# Interface changes in a minibinder against a DUF4355 domain-containing protein

The target was a DUF4355 domain-containing protein.

Target sequence: MAEETNTEVVETETVDNPETTEADKTFTQDELNHIVQERVQRAVAKAQKDAEDKIKQAQSEGERLAKLTKDERAKEEEAKRLADLEAREKAIAVKELRIETQSLLSDEGLPIEFLDVVMADTAESVKDNIASIRKVFDEAVEKRVNERLTQSKPRRGATAGAMSKAEIMAVQDANERQKLIAENLELFRKG

Starting binder sequence: SDGLERFIEFMLELLEGSDSPDGRELARILREGQEAIRSGDERRFLRSFRRLIRREEDPDFASTLAALYKIFVNGFRRRRRARRSS

The two are predicted to dock like this:
Amino acid sequence: MAEETNTEVVETETVDNPETTEADKTFTQDELNHIVQERVQRAVAKAQKDAEDKIKQAQSEGERLAKLTKDERAKEEEAKRLADLEAREKAIAVKELRIETQSLLSDEGLPIEFLDVVMADTAESVKDNIASIRKVFDEAVEKRVNERLTQSKPRRGATAGAMSKAEIMAVQDANERQKLIAENLELFRKG
Amino acid sequence: SDGLERFIEFMLELLEGSDSPDGRELARILREGQEAIRSGDERRFLRSFRRLIRREEDPDFASTLAALYKIFVNGFRRRRRARRSS
Repeated sequence: MAEETNTEVVETETVDNPETTEADKTFTQDELNHIVQERVQRAVAKAQKDAEDKIKQAQSEGERLAKLTKDERAKEEEAKRLADLEAREKAIAVKELRIETQSLLSDEGLPIEFLDVVMADTAESVKDNIASIRKVFDEAVEKRVNERLTQSKPRRGATAGAMSKAEIMAVQDANERQKLIAENLELFRKG
Repeated sequence: SDGLERFIEFMLELLEGSDSPDGRELARILREGQEAIRSGDERRFLRSFRRLIRREEDPDFASTLAALYKIFVNGFRRRRRARRSS
């Protein structure tokens, strides 16, 4: 462990006045001035050396960085160019996947508003999401049909056969769905 | 306003008029989804949906509900990211 001696030297024993010049090593005013001047000179010399060392370190670091930064700048510029190309390719792939997803939704007769609901990182995951939604809708429609068939009670003259826009769009058979849309155009005009 | 909200509304319309206990329970849970959209807190909705999946006795339909659950989780995650960006 390093011995801490710097502060002891600094304090100089609470420097005293001339009345203590006896055998206890008191300092005259001239001796105190000399001690203070020496401490100031050492502080200045230390500051000069510290500044010179910092300048030398900065110069050495600057020379090293200048050589490296020229080569590293060229490498960084090439890496940036490659990263920009990759980012553009990825953005194009995302846009292409979104367009494909719109087509897949249209093919399944699902509203375009579901685009962000079914979006995923891959076309396979998008297709899986769309298929799962189709299955849920198909099962919900089947359950409603089964509920209507098992209810033999009081639907006299009821319009239980009227389909909503959501029910028509959930029909899986594209030909049947188009026929139902054509028969129910009022539900679909104006979007 | 966003696709998740319209998706929940579409599902609720599809379940409109269902007299089955299963249809009414799913509709109730989907209304919790509407509240989650308004509040920004989907924890109750997702918990209720998980409970629905666990109670489903038909494994094929339970798997379908599990896939739908993932769609909801991702949808609410995207919503939180969009709000932070605005």

All structures, and all gains, losses and ties in binding, were computed rather than measured.

## Helix 1, the adjoining loop and helix 4

Mutant 1 introduced Gly3Glu, Glu16Tyr and Ser18Asp into the starting binder, the initial incumbent. Gly3, in helix 1, had grazed target Glu113 and Val117. In the loop, the Glu16 backbone had hydrogen-bonded to target Arg144, and Ser18 to target Glu147. Predicted binding was weaker, and no reliable complex emerged. Repulsion between the new carboxylates and the target glutamates may have contributed.

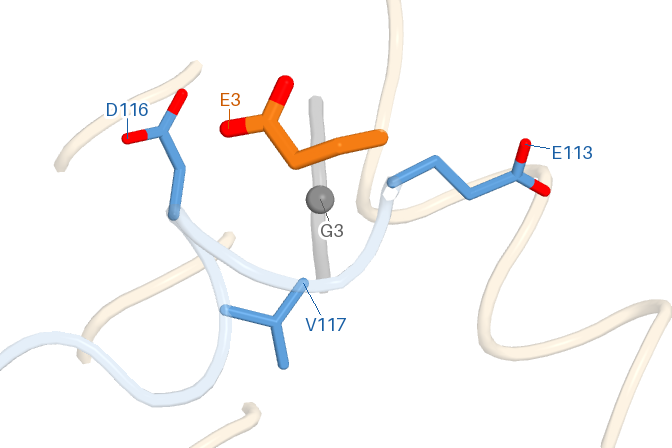
Gly3Glu, with the old residue in gray, the new one in orange, and target Glu113, Asp116 and Val117 in blue. The close-ups each come from a single predicted structure, whose polar contacts are dashed; the discussion ignores those that don't recur across predictions.

Mutant 2 combined Phe10Met, Glu16Ala and Ala67Gln. Phe10, in helix 1, had rested against target Pro111, Phe114, Phe137, Ala166 and Met169. Glu16 had bonded to target Arg144, and Ala67, in helix 4, had brushed target Ser132. Computed binding was essentially unchanged, and the incumbent stayed. Met10 kept only the first three partners and Ala16 lost the backbone bond, but Gln67 hydrogen-bonded to Ser132, possibly offsetting those losses.

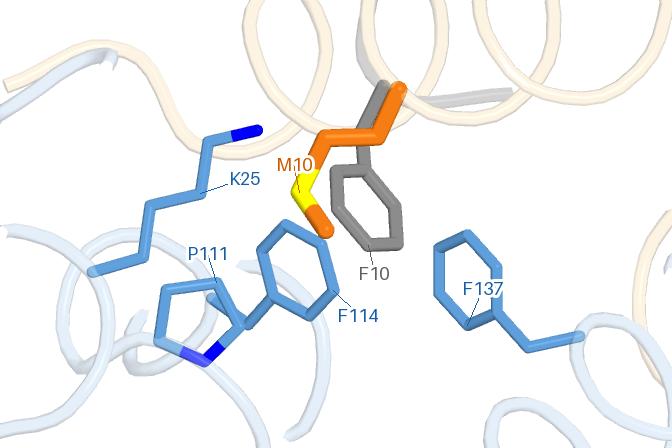
Phe10Met near target Pro111, Phe114 and Phe137, with the old binder superimposed on the new pose.

Mutant 3 carried Arg6His, Ile71Asn and Arg78Tyr. Arg6 had contacted target Glu113. In helix 4, Ile71 had lain against target Asn129 and Ile133, and Arg78 had hydrogen-bonded to the target backbone at Asp116 and Met119. Predicted affinity fell. The binder could not be placed reliably, although a polar asparagine beside Ile133 was a plausible liability.

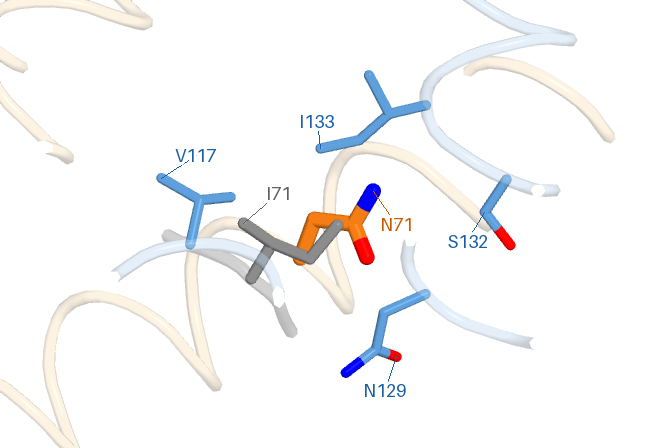
Ile71Asn with target Val117, Asn129, Ser132 and Ile133.

Mutant 4 comprised Phe10Tyr, Gly23Ala, Phe61Leu and Ile71Val. Phe10 had occupied the patch around target Phe114, Phe61 had met target Glu139, and Ile71 had met target Asn129 and Ile133. Gly23, in helix 2, had no stable partner. The mutant underperformed in silico and gave no dependable pose. Shrinking two hydrophobic side chains in helix 4 may have cost packing, but no change was isolated.

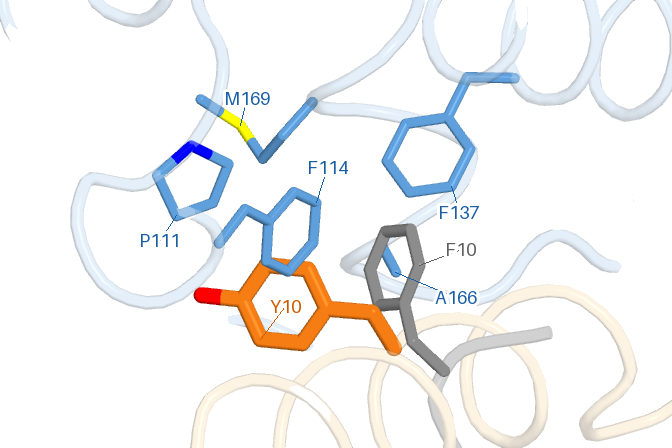
Phe10Tyr with target Pro111, Phe114, Phe137, Ala166 and Met169.

Mutant 5 joined Phe10Tyr and Gly23Ala to Ile53Val and Arg78Leu. Phe10 had covered the same hydrophobic patch and Arg78 had bonded to the target backbone, whereas Gly23 and Ile53, in helix 3, had no lasting contacts. Computed binding went up, and all four changes entered the incumbent. Tyr10 retained target Pro111 and Phe114, and Leu78 settled against target Val117 and Met119. Binder Asn74 gained hydrogen bonds to the backbone of those two residues, and binder Met11 reached target Val136. Helix 4 may have benefited from adding nonpolar packing while still satisfying target backbone groups.

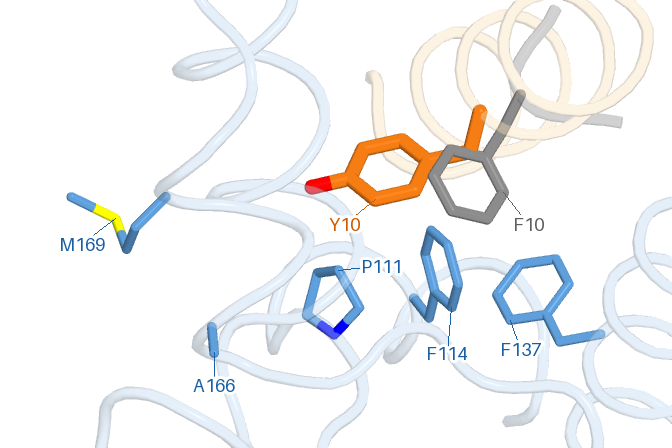
Phe10Tyr beside target Pro111, Phe114, Phe137, Ala166 and Met169.

## The hydrophobic face and its margins

Mutant 6 paired Leu14Gly with Arg77Glu. Leu14, in helix 1, had leaned on target Phe137, and Arg77, in helix 4, had skimmed target Met119 and Ala120. The pair was predicted to weaken binding. Neither new residue held a contact, and the binder shifted, bringing its Tyr10 onto Phe137. Glycine removes a hydrophobic side chain and tends to destabilize helices, either of which could have mattered.

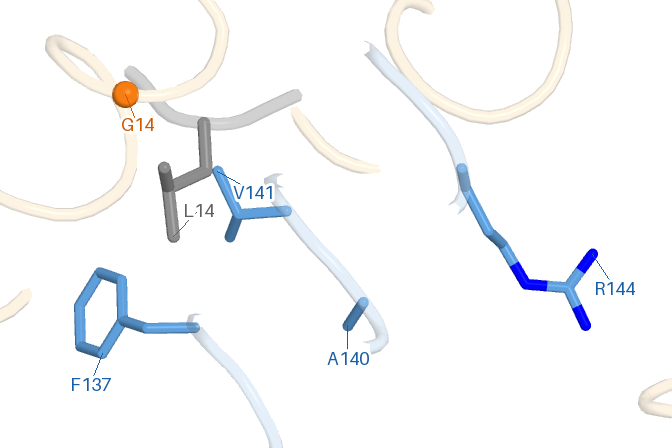
Leu14Gly with target Phe137, Ala140, Val141 and Arg144.

Mutant 7 altered helix 4 with Ala67Asn, Ile71Trp and Arg77Leu. Ile71 had sat against target Ser132 and Ile133, with Ala67 lightly touching Ser132 and Arg77 grazing target Met119 and Ala120. Predicted affinity fell sharply, and no credible complex was obtained. Tryptophan may have been too bulky for the space between the binder and target helices.

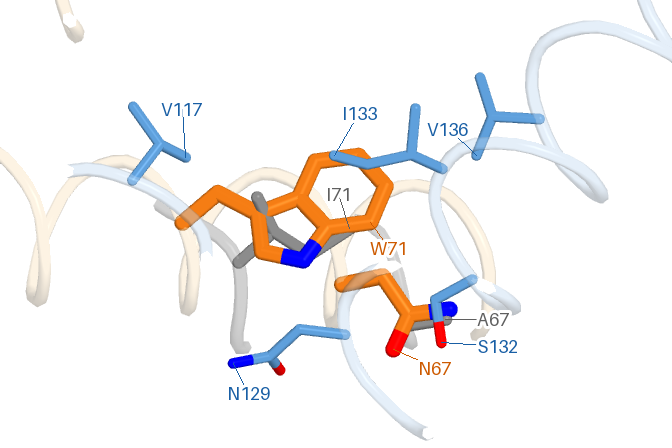
Ile71Trp and Ala67Asn with target Val117, Asn129, Ser132, Ile133 and Val136.

Mutant 8 contained Glu16Asp and Arg81Lys. Glu16 had no persistent contact in this incumbent, while Arg81 had formed a salt bridge with target Asp121. Predicted binding held level, and neither change was kept. Asp16 grazed target Arg155 and Lys81 lost the bridge, suggesting that this peripheral ion pair contributed little.

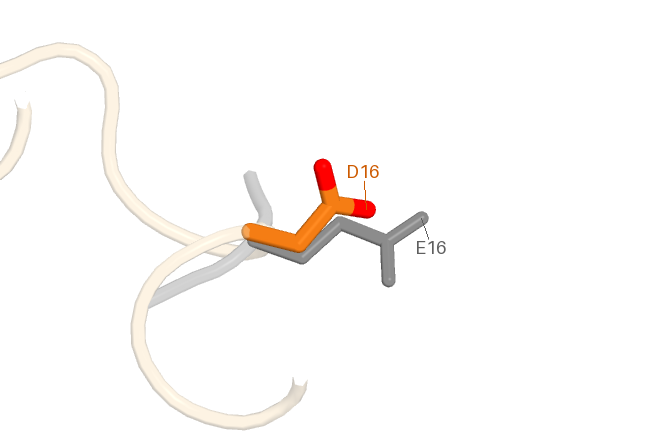
Glu16Asp, with the old binder superimposed on the new pose and no target residue near enough to draw.

Mutant 9 placed Arg6Lys and Leu14Tyr in helix 1, where the old residues had contacted target Glu113 and Phe137, respectively. Computed binding went down. Both contacts survived, and Tyr14 added hydrogen bonds with the Phe137 backbone and, through its own backbone, target Arg144. However, the binder moved, gaining some contacts while losing others, including those of Met11 with target Val136 and Ile71 with target Ser132. Accommodating the larger ring may have disturbed the fit of both helices.

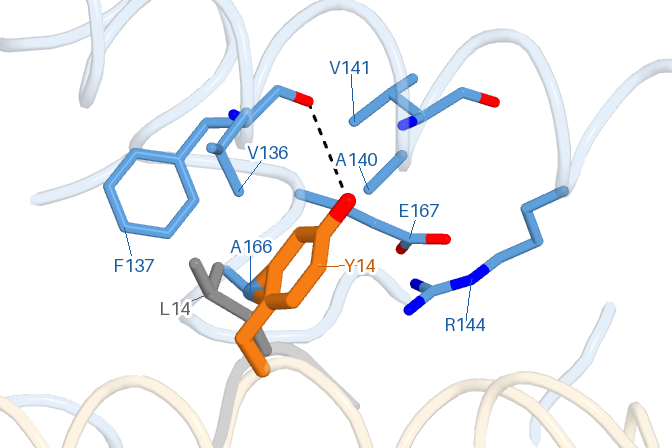
Leu14Tyr near target Phe137, Ala140, Val141 and Arg144, with the old binder superimposed on the new pose.

Mutant 10 combined Glu13Ser with Ile71Val. Glu13 had no regular partner, and Ile71 had contacted target Ser132 and Ile133. Predicted binding was weaker. Val71 retained only Ile133, while binder Tyr10 gained target Phe137. Reduced packing or serine's lower helix propensity could have been responsible.

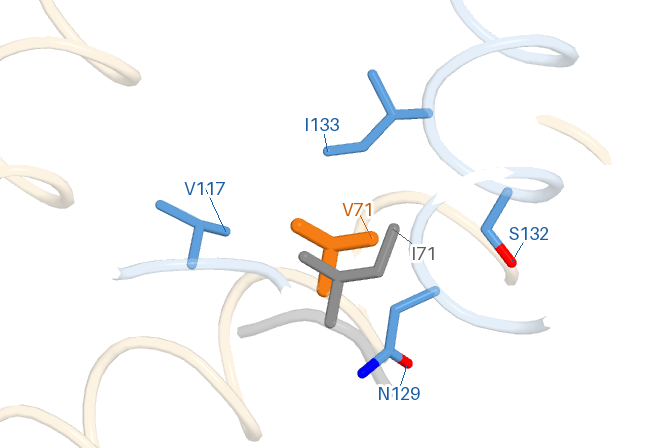
Ile71Val with target Val117, Asn129, Ser132 and Ile133.

Mutant 11 carried Phe7Asp and Phe61Glu. Phe7, in helix 1, had nestled among target Phe114, Val117, Ile133 and Phe137, whereas Phe61 had only brushed target Lys143. The mutant greatly underperformed in silico and had no trustworthy pose. A likely cause was the replacement of an aromatic ring by a charge in a hydrophobic pocket, where shedding water is costly.

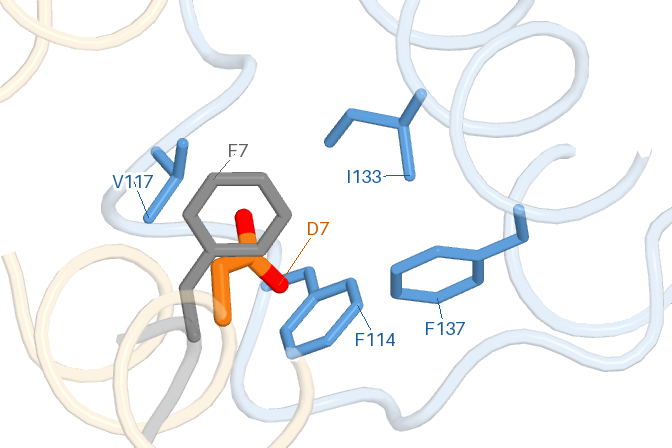
Phe7Asp with target Phe114, Val117, Ile133 and Phe137, the mutant superimposed on the earlier design's pose.

## The loop after helix 1 and the helical contacts

Mutant 12 paired Ser20Glu with Ile71Val. Ser20, in the loop, had just reached target Glu147, and Ile71 had lain against target Ser132 and Ile133. Predicted affinity rose markedly, making this the incumbent. Glu20 rested against target Lys143, and Val71 kept both partners. Binder Tyr10 gained target Ala166 and binder Leu15 gained target Ala140, although binder Asp19 approached the like-charged Glu147. Because mutant 10 also carried Val71, a glutamate beside the positive lysine seemed the likelier source of the gain, though it was never tested alone.

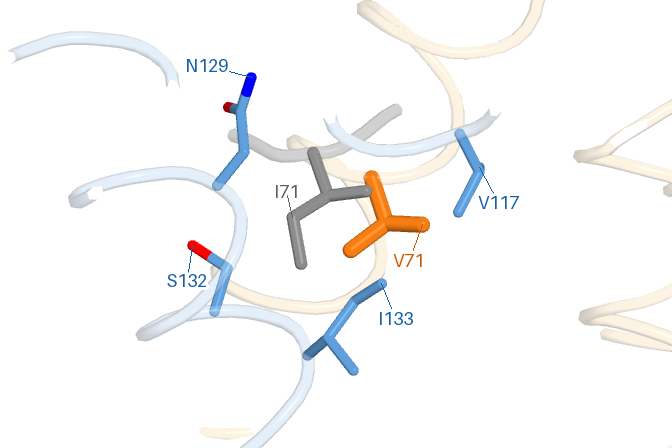
Ile71Val beside target Val117, Asn129, Ser132 and Ile133.

Mutant 13 comprised Glu16Ala, Ser18Val and Asp22Glu. Glu16 had grazed target Arg144, and Ser18 had hydrogen-bonded to target Glu147. Asp22, in helix 2, had formed a salt bridge with target Lys143 while lying near target Glu139. Computed binding went down steeply. Val18 met Arg144, but Ala16 and Glu22 held no contacts. Binder Glu20 also left Lys143, and binder Leu15 left target Ala140. Losing both acidic partners of Lys143 probably outweighed the contacts gained elsewhere.

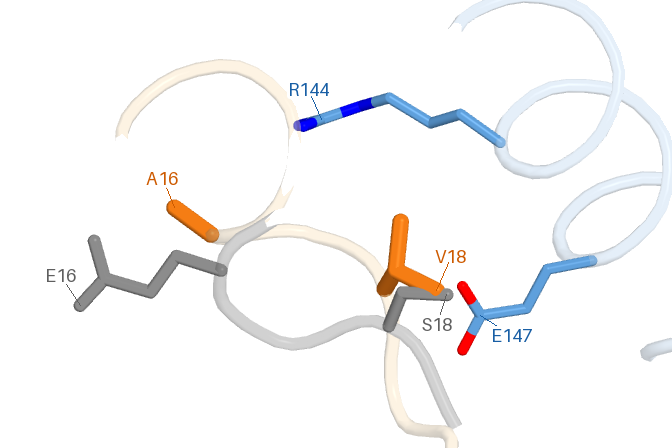
Ser18Val and Glu16Ala with target Arg144 and Glu147.

Mutant 14 introduced Leu14Val and Gly17Tyr. Leu14 had touched target Ala140, Val141 and Ala166 and bonded through its backbone to target Arg144, while Gly17 had skimmed target Glu147. Predicted affinity stayed about the same, so the incumbent remained. Val14 preserved all but the Ala166 contact, which binder Tyr10 also lost, and Tyr17 remained marginal. A smaller aliphatic residue apparently sufficed at position 14.

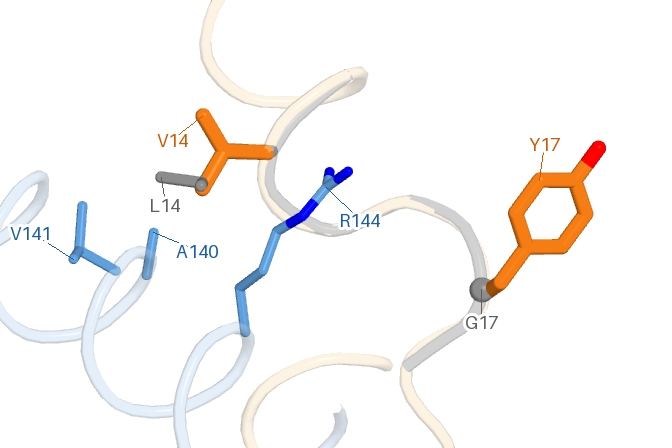
Leu14Val and Gly17Tyr near target Ala140, Val141 and Arg144, with the old binder superimposed on the new pose.

Mutant 15 combined Tyr10Gln, Leu26Pro, Ala67Leu and Leu78Arg. Tyr10 had contacted target Pro111, Phe114, Phe137, Lys165 and Ala166, and Leu26 had brushed target Glu139. Ala67 had met target Ser132 and Lys135, and Leu78 had covered target Val117 and Met119. The set was predicted to weaken binding severely, and no reliable arrangement was found. Lost hydrophobic packing, a proline within helix 2 and crowding at position 67 were all possible causes.

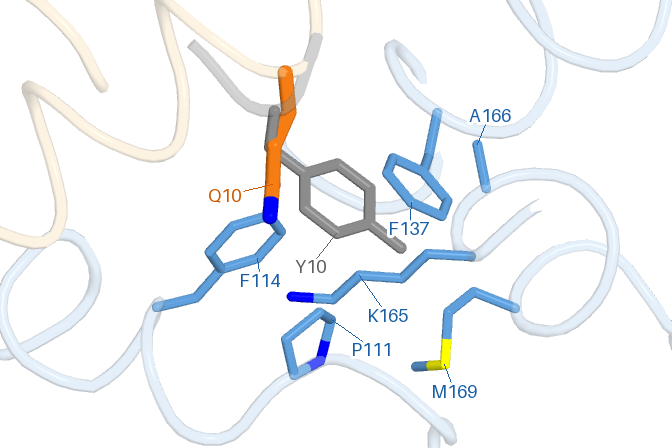
Tyr10Gln with target Pro111, Phe114, Phe137, Lys165, Ala166 and Met169, the mutant superimposed on the earlier design's pose.

Mutant 16 carried Ser18Val, Asp19Asn and Asp60His. Ser18 had hydrogen-bonded to target Glu147, Asp19 had lain near that same carboxylate, and Asp60 had no stable contact. Predicted binding was stronger, and all three changes were retained. Val18 lay against target Lys143, Arg144 and Glu147, Asn19 hydrogen-bonded to Glu147, and His60 remained unengaged. A few contacts lapsed, including that of binder Asp22 with Lys143, but binder Glu20 held this lysine in a salt bridge. Replacing repulsion with a hydrogen bond plausibly helped, since Val18 had not ensured a gain in mutant 13.

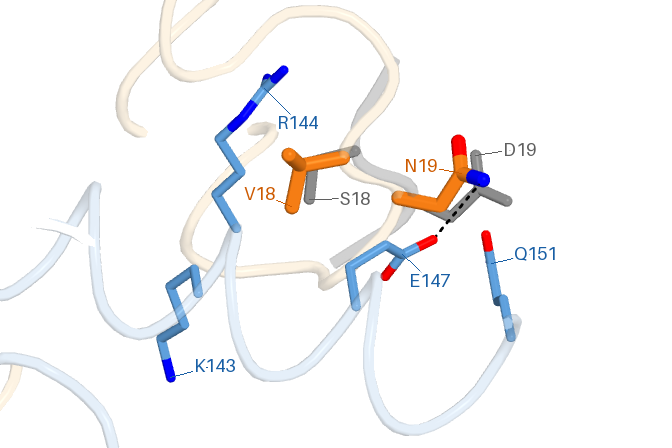
Ser18Val and Asp19Asn with target Lys143, Arg144, Glu147 and Gln151.

## The interface as a whole

Mutant 16 was the best design overall, with far stronger predicted binding than the start. It had accumulated Phe10Tyr, Ser18Val, Asp19Asn, Ser20Glu, Gly23Ala, Ile53Val, Asp60His, Ile71Val and Arg78Leu.

Final binder sequence: SDGLERFIEYMLELLEGVNEPDARELARILREGQEAIRSGDERRFLRSFRRLVRREEDPHFASTLAALYKVFVNGFRLRRRARRSS

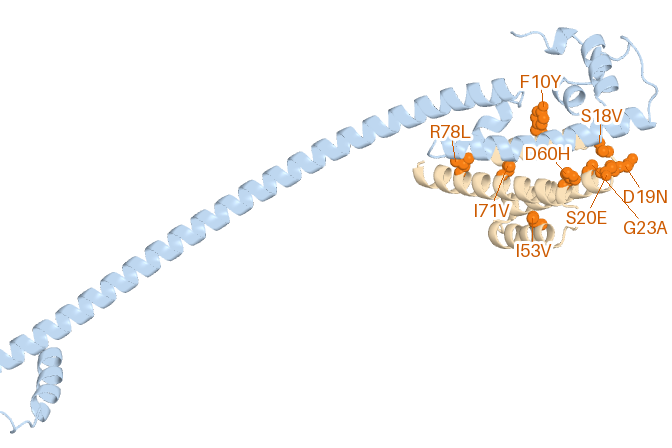
The final complex, with the target in pale blue, the binder in pale orange and the side chains that differ from the start as orange spheres.

Because changes always came in groups, preferences at single positions remained inferences. In binder helix 1, the predictions favored aromatic residues at positions 7 and 10 against target Phe114 and Phe137, although methionine appeared tolerable at 10, and leucine or valine at 14. In helix 4, they favored a compact aliphatic residue at 71 against target Ile133, leucine at 78 against target Val117 and Met119, and Asn74 bonding to the neighboring target backbone. In the loop, they favored glutamate at 20 facing target Lys143, and a neutral hydrogen-bonding residue at 19, alongside valine at 18, facing target Glu147.

The predictions disfavored combinations that put a charge at binder position 7, glutamine at 10, glycine or tyrosine at 14, or asparagine or tryptophan at 71. They also argued against proline in helix 2, acidic residues crowding target Glu147, and leaving target Lys143 without an acidic partner.